# Side-chain replacements in a minibinder against a phosphorelay protein

The binder covers a mostly helical surface of a phosphorelay protein from Thalassorhabdomicrobium marinisediminis, where aliphatic and aromatic side chains lie among acidic and other polar ones.

Target sequence: MSALAISDGLAPIRSRFLDLLDARQTAIHADLEFVFAHPERAGPALERIMADLHKIAGTSGTLGFADLGDRARRAEYAIADLLDAPSGPATPVYMLIIDVLEAALDILDPAT

Starting binder: MSEEEEEEEEERRKRRYRRILIRLIELLLGFGGYLLEEARENGESEELEEAIEEYLEIERRVYRMIQSGDDDPDEVKKDVREFIRRMLRRQ

Folding the sequences together gives this model.
Amino acid sequence: MSALAISDGLAPIRSRFLDLLDARQTAIHADLEFVFAHPERAGPALERIMADLHKIAGTSGTLGFADLGDRARRAEYAIADLLDAPSGPATPVYMLIIDVLEAALDILDPAT
Amino acid sequence: MSEEEEEEEEERRKRRYRRILIRLIELLLGFGGYLLEEARENGESEELEEAIEEYLEIERRVYRMIQSGDDDPDEVKKDVREFIRRMLRRQ
């Protein structure tokens, strides 16, 4: 069931959420692309990604997108752990971020 | 909303989805490049490097197809998910 199956009176709220999600996933895409190209300079980009994930997590649950919110929170905490212990494996963290972008793509699918 | 306005809104949503899908493929090409460089620097197996290079070649073909307009978005989405699953198995 689509969490965005709301009456016409609530359509502006859904539309604003989707526009905001599009903007945040776009910013995450750009920062993660930089991380892949310049992994030795990833810190500031990862901090920006973490901030966007925090905001996605904070807004997703109240609109019925709990899976997106859970993925965003998991990725956010994984980034924090990596920044605190940089010798840890980075690839699993990057995969968690990609999982968020995949979930966002599914939500932005016009068939929903 | 008129039927014409509904069709225009749906086309706008389809264009947005396609744009995001293209960007995700671009991101996965960058990720594959990162993984390949990391594997070479760490002295990982030749089999791993070859697997990464194979997926990069597949994704480059998909990328060229979607840019030319000769693609099916649902098939492209399946290819992206398959690539991600292959990468996860190397964990």

The 91-residue binder meets this surface with helices 1 and 3. All structures here are predicted, and every binding outcome is computed from them, not measured. Each design is compared with the parent sequence, meaning the best so far. Replacements are always in the binder and come in pairs, so explanations are inferences.

## Glutamine in place of Ile20, tyrosine in place of Leu88

Computed binding goes up, and both replacements are kept. On helix 1, Ile20 rests against target Gln25, Leu105 and Leu108. Glutamine gives up Leu105 but adds hydrogen bonds to target Asp22 and Thr26, so an amide plausibly suits this polar patch. On helix 3, tyrosine retains leucine's contact with target Met95.

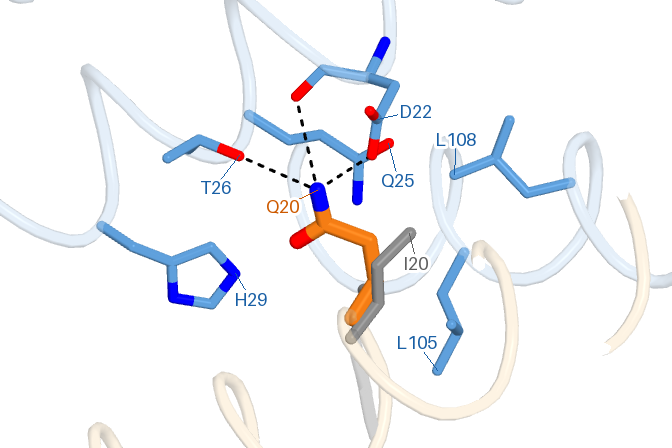
Glutamine in place of Ile20 near target Asp22, Gln25 and Thr26, with the old side chain gray, the new one orange and target residues blue. Only one of the repeated predictions is pictured each time, with dashes for its possible hydrogen bonds; the text follows the consensus of the predictions, so the two can differ.

## Valine in place of Leu24, isoleucine in place of Met87

This pair is predicted to strengthen binding and joins the parent sequence. Midway along helix 1, position 24 shifts from target His29 to Leu105, a reasonable nonpolar partner for valine. Position 87, on helix 3, loses a marginal contact with target Met95.

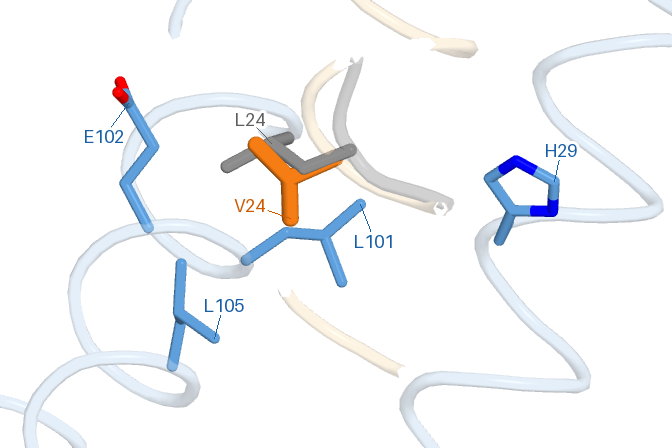
Valine in place of Leu24, with target His29 and Leu105.

## Glutamate in place of Tyr17, arginine in place of Leu27

Computed binding goes down sharply. In the parent sequence, Tyr17 covers target Leu105, Leu108, Asp109 and Pro110, while Leu27 meets His29, Leu32, Glu33 and Phe36. The variant cannot be placed reliably, but charges on these partly nonpolar patches may be costly.

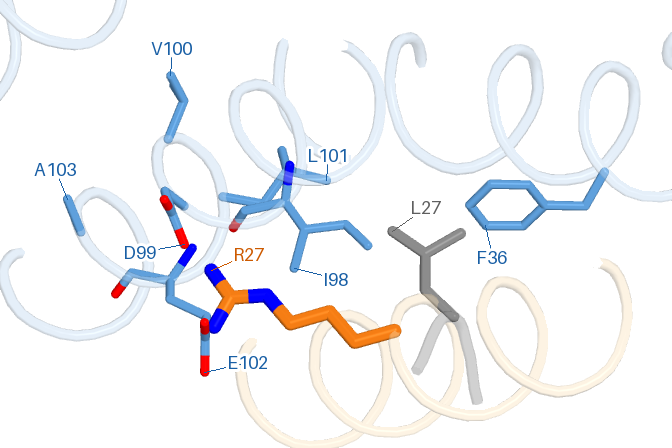
Arginine in place of Leu27, overlaid on the parent sequence's pose near target Phe36, Ile98 and Leu101.

## Asparagine in place of Tyr17, methionine in place of Val24

The design is predicted to weaken binding greatly. Asparagine hydrogen-bonds to target Asp109 but abandons the leucines and proline that the ring covers. Methionine moves from target Leu105 to Leu101 and Glu102. The hydrogen bond probably cannot repay the lost packing.

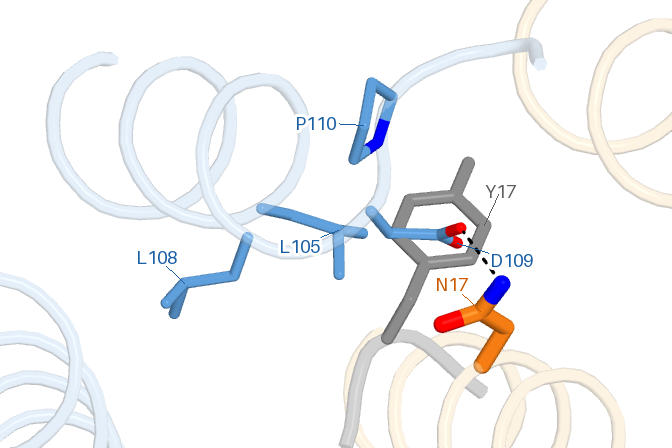
Asparagine in place of Tyr17, with target Leu105, Leu108, Asp109 and Pro110.

## Histidine in place of Gln20, methionine in place of Leu27

Here computed binding goes far down. Histidine trades hydrogen bonds with target Asp22 and Thr26 for ones with Gln25 and the Leu101 backbone. Methionine leaves target His29 and Glu33 for Ile98 and Leu101. Binder Arg23 also loses its bond to Thr26, suggesting a looser hold on the polar patch.

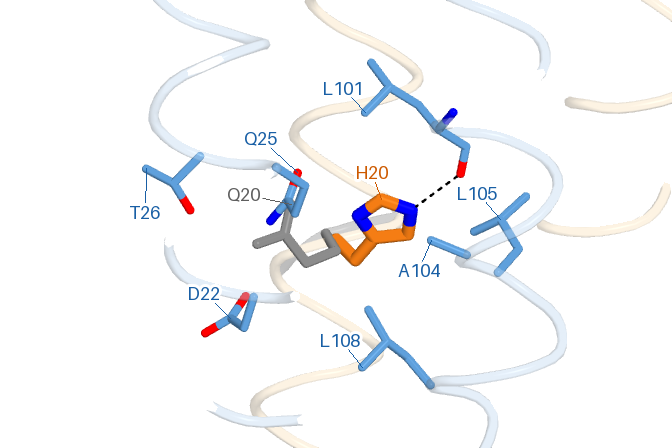
Histidine in place of Gln20, with target Asp22, Gln25, Thr26 and Leu101.

## Methionine in place of Leu21, leucine in place of Glu38

These replacements are predicted to weaken binding substantially. Position 21 still touches target Leu105, and position 38 still grazes Thr91. Binder Lys77 loses its salt bridge to target Glu102, but the replaced residues' own contacts do not explain the drop.

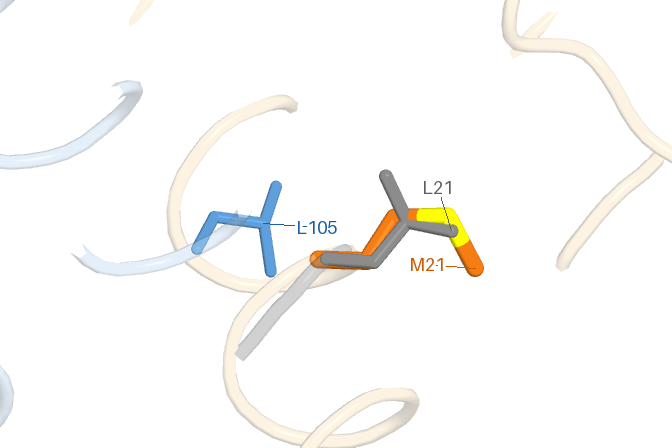
Methionine in place of Leu21, beside target Leu105.

## Threonine in place of Leu27, tyrosine in place of Leu28

Computed binding goes up, making this the parent sequence. Threonine surrenders leucine's broad packing but hydrogen-bonds to target His29 and touches Ile98. Where Leu28 only brushes target Ile98 and Glu102, tyrosine lies against both and hydrogen-bonds to the glutamate. Either new hydroxyl may help, as may the ring's longer reach.

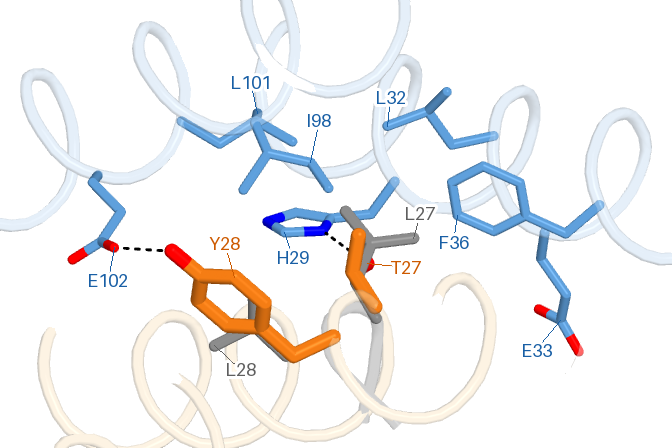
Threonine in place of Leu27 and tyrosine in place of Leu28, with target His29, Ile98 and Glu102.

## Arginine in place of Lys14, tyrosine in place of Lys77

Computed binding holds about level, so neither is kept. Position 14 stays against target Pro110. On helix 3, tyrosine turns the salt bridge with target Glu102 into a hydrogen bond and still touches Leu105. Binder Arg85 now pairs with Glu102, perhaps compensating.

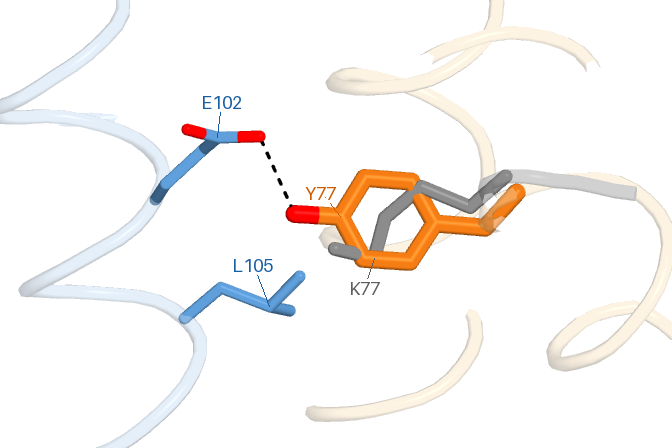
Tyrosine in place of Lys77, with target Glu102 and Leu105.

## Aspartate in place of Glu38, arginine in place of Lys77

Predicted binding is essentially unchanged, and the parent sequence stands. Aspartate loses a faint contact with target Thr91. Arginine keeps target Glu102 and Leu105 and adds a salt bridge to Asp106, which may be worth little in competition with water.

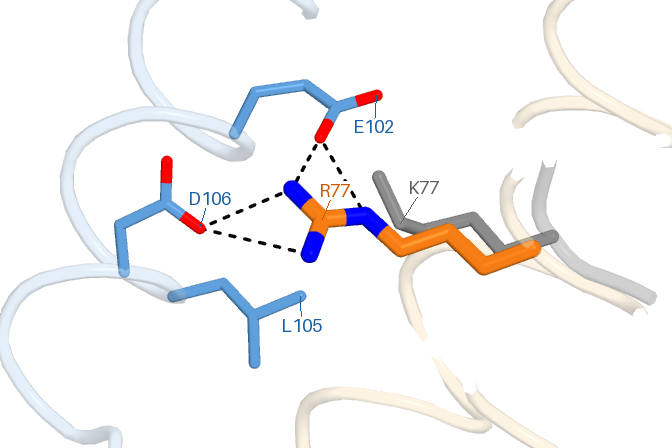
Arginine in place of Lys77, with target Glu102, Leu105 and Asp106.

## Arginine in place of Tyr17, glutamate in place of Gln20

This combination is predicted to weaken binding. Arginine bonds to the backbone of target Asp109 but lacks tyrosine's leucine and proline contacts. Glutamate loses the bonds to target Asp22 and Thr26 and puts negative charge near Asp22 and Asp109, where repulsion is likely.

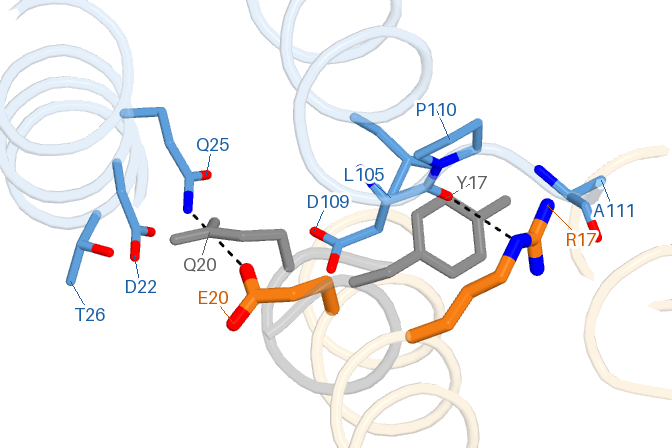
Arginine in place of Tyr17 and glutamate in place of Gln20, with target Asp22, Gln25 and Asp109.

## Tryptophan in place of Phe31, methionine in place of Arg81

Computed binding goes down steeply. Phe31 nestles among target Phe36, Thr91, Tyr94, Met95 and Ile98. Tryptophan keeps only Phe36 and Ile98, perhaps because it is too bulky. Methionine touches target Ile98 and Glu102 but cannot reproduce arginine's salt bridge to the latter.

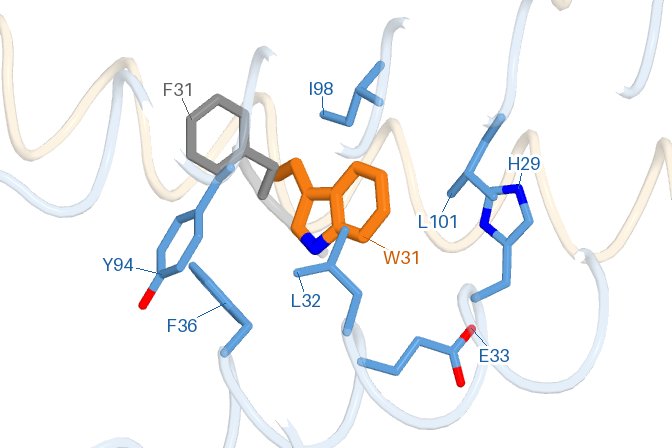
Tryptophan in place of Phe31, with target Phe36, Tyr94 and Ile98.

## Glutamine in place of Thr27, threonine in place of Tyr34

Much weaker binding is predicted. No trustworthy pose emerges, so the new contacts are unknown. Glutamine may disturb the bond to target His29, and threonine is probably too small to span target Phe36, Pro39, Thr91 and Tyr94 as Tyr34 does.

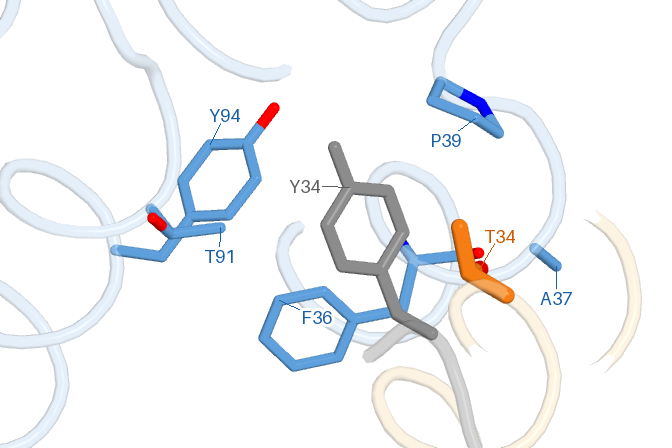
Threonine in place of Tyr34, overlaid on the parent sequence's pose near target Phe36, Pro39 and Tyr94.

## Alanine in place of Arg23, isoleucine in place of Val24

Computed binding hardly moves, and the pair is not adopted. Alanine loses arginine's hydrogen bonds to target Thr26 and His29 but still touches His29. Isoleucine exchanges target Leu105 for Leu101 and Glu102. Either those bonds matter little or the new packing offsets them.

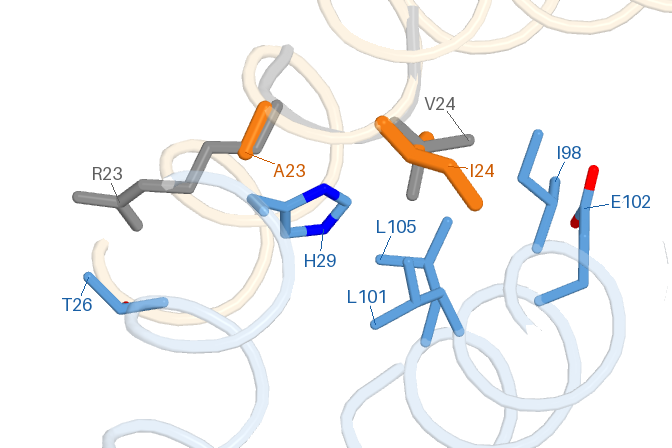
Alanine in place of Arg23 and isoleucine in place of Val24, with target Thr26, His29 and Leu101.

## Lysine in place of Glu10, tyrosine in place of Arg13

Together these are predicted to weaken binding markedly. Both original residues, early in helix 1, merely skim the target around Pro110. Lysine makes no lasting contact, and tyrosine grazes target Ser15 and Pro110. Binder Lys14 loses Pro110, but the contacts leave so large a drop unexplained.

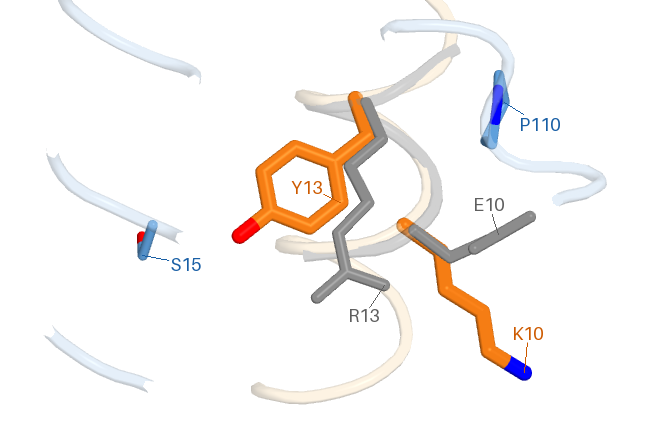
Lysine in place of Glu10 and tyrosine in place of Arg13, with target Ser15 and Pro110.

## Methionine in place of Arg13, phenylalanine in place of Arg16

Computed binding goes down a long way. Methionine picks up target Leu18. Phenylalanine preserves the packing on target Asp22 and Leu108 but forfeits the salt bridge to Asp19. Removing positive charge beside these aspartates is a plausible cause.

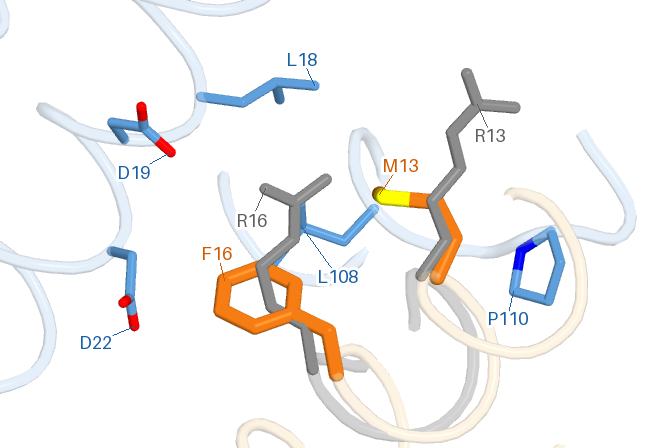
Methionine in place of Arg13 and phenylalanine in place of Arg16, with target Leu18, Asp19 and Asp22.

## Lysine in place of Tyr17, valine in place of Leu21

The result is a large fall in computed binding. Lysine forms a salt bridge with target Asp109 but releases Leu105, Leu108 and Pro110, and the shorter valine no longer reaches Leu105. Charge pairing seems a poor substitute for covering this nonpolar patch.

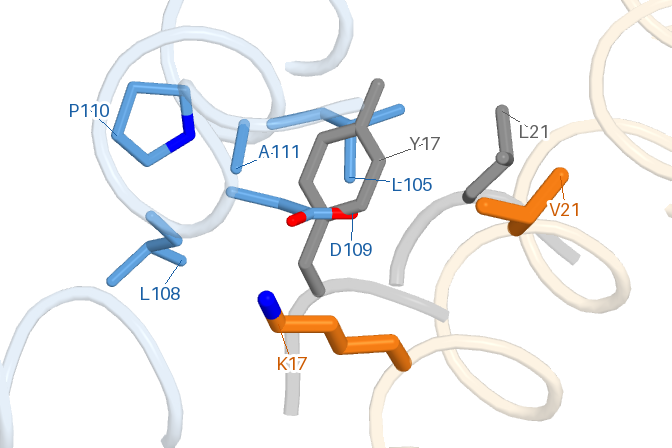
Lysine in place of Tyr17 and valine in place of Leu21, with target Leu105, Asp109 and Pro110.

## Tyrosine in place of Arg16, glutamate in place of Leu21

Computed binding goes down. Tyrosine hydrogen-bonds to target Asp22, but the Asp19 salt bridge disappears, as do binder Gln20's bonds to Asp22. Glutamate still touches target Leu105, probably an unfavorable neighbor for a charge.

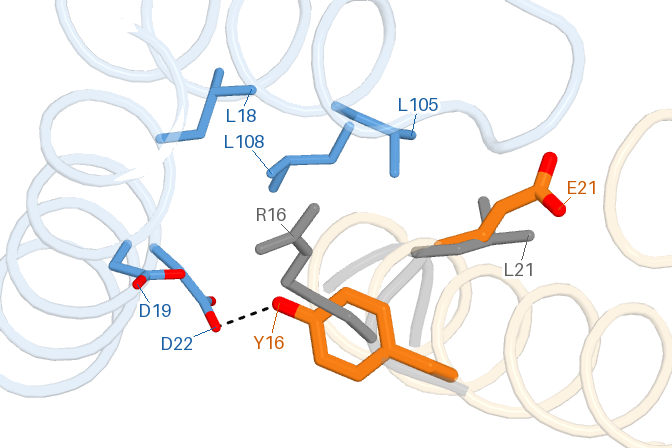
Tyrosine in place of Arg16 and glutamate in place of Leu21, with target Asp19, Asp22 and Leu105.

## What the predictions favor

The best design carries Gln20, Val24, Thr27, Tyr28, Ile87 and Tyr88, and is predicted to bind far better than the start, with a confidently modelled interface.

Its sequence: MSEEEEEEEEERRKRRYRRQLIRVIETYLGFGGYLLEEARENGESEELEEAIEEYLEIERRVYRMIQSGDDDPDEVKKDVREFIRRIYRRQ

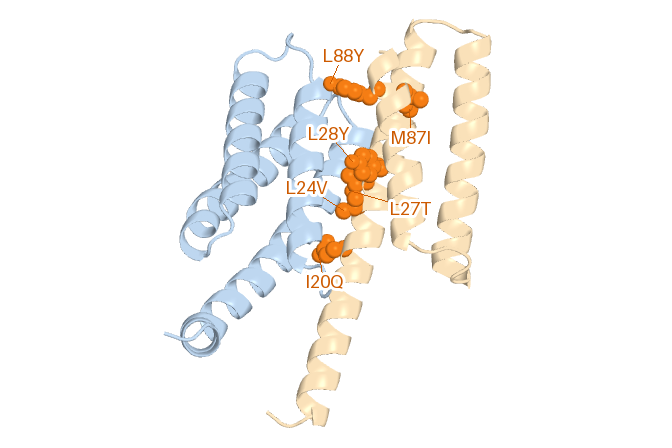
The whole complex, with the target pale blue, the binder pale orange and side chains that differ from the start as orange spheres.

The predictions favor aromatic residues along binder helix 1: Tyr17 over target Leu105, Leu108 and Pro110, Tyr28 against Ile98 and Glu102, and Phe31 and Tyr34 around Phe36 and Tyr94. Between them, aliphatic binder residues 21 and 24 add packing. Neutral hydrogen bonders suit the polar spots, with binder Gln20 at target Asp22 and Thr26, and binder Thr27 at target His29.

Positive side chains meet the acids: binder Arg16 pairs with target Asp19, binder Lys77 and Arg81 with target Glu102, and binder Arg85 with target Asp99. Nearby, binder Tyr88 covers target Thr91 and Met95. Binder positions 14, 23 and 77 appear to allow some variation.

Although no replacement is tested alone, the predictions argue against giving up the binder's rings at 17 or 34, enlarging the ring at 31, exchanging Arg16 for an aromatic residue, or putting acids at 20 or 21. They also caution against assuming that a residue with little target contact is free to change.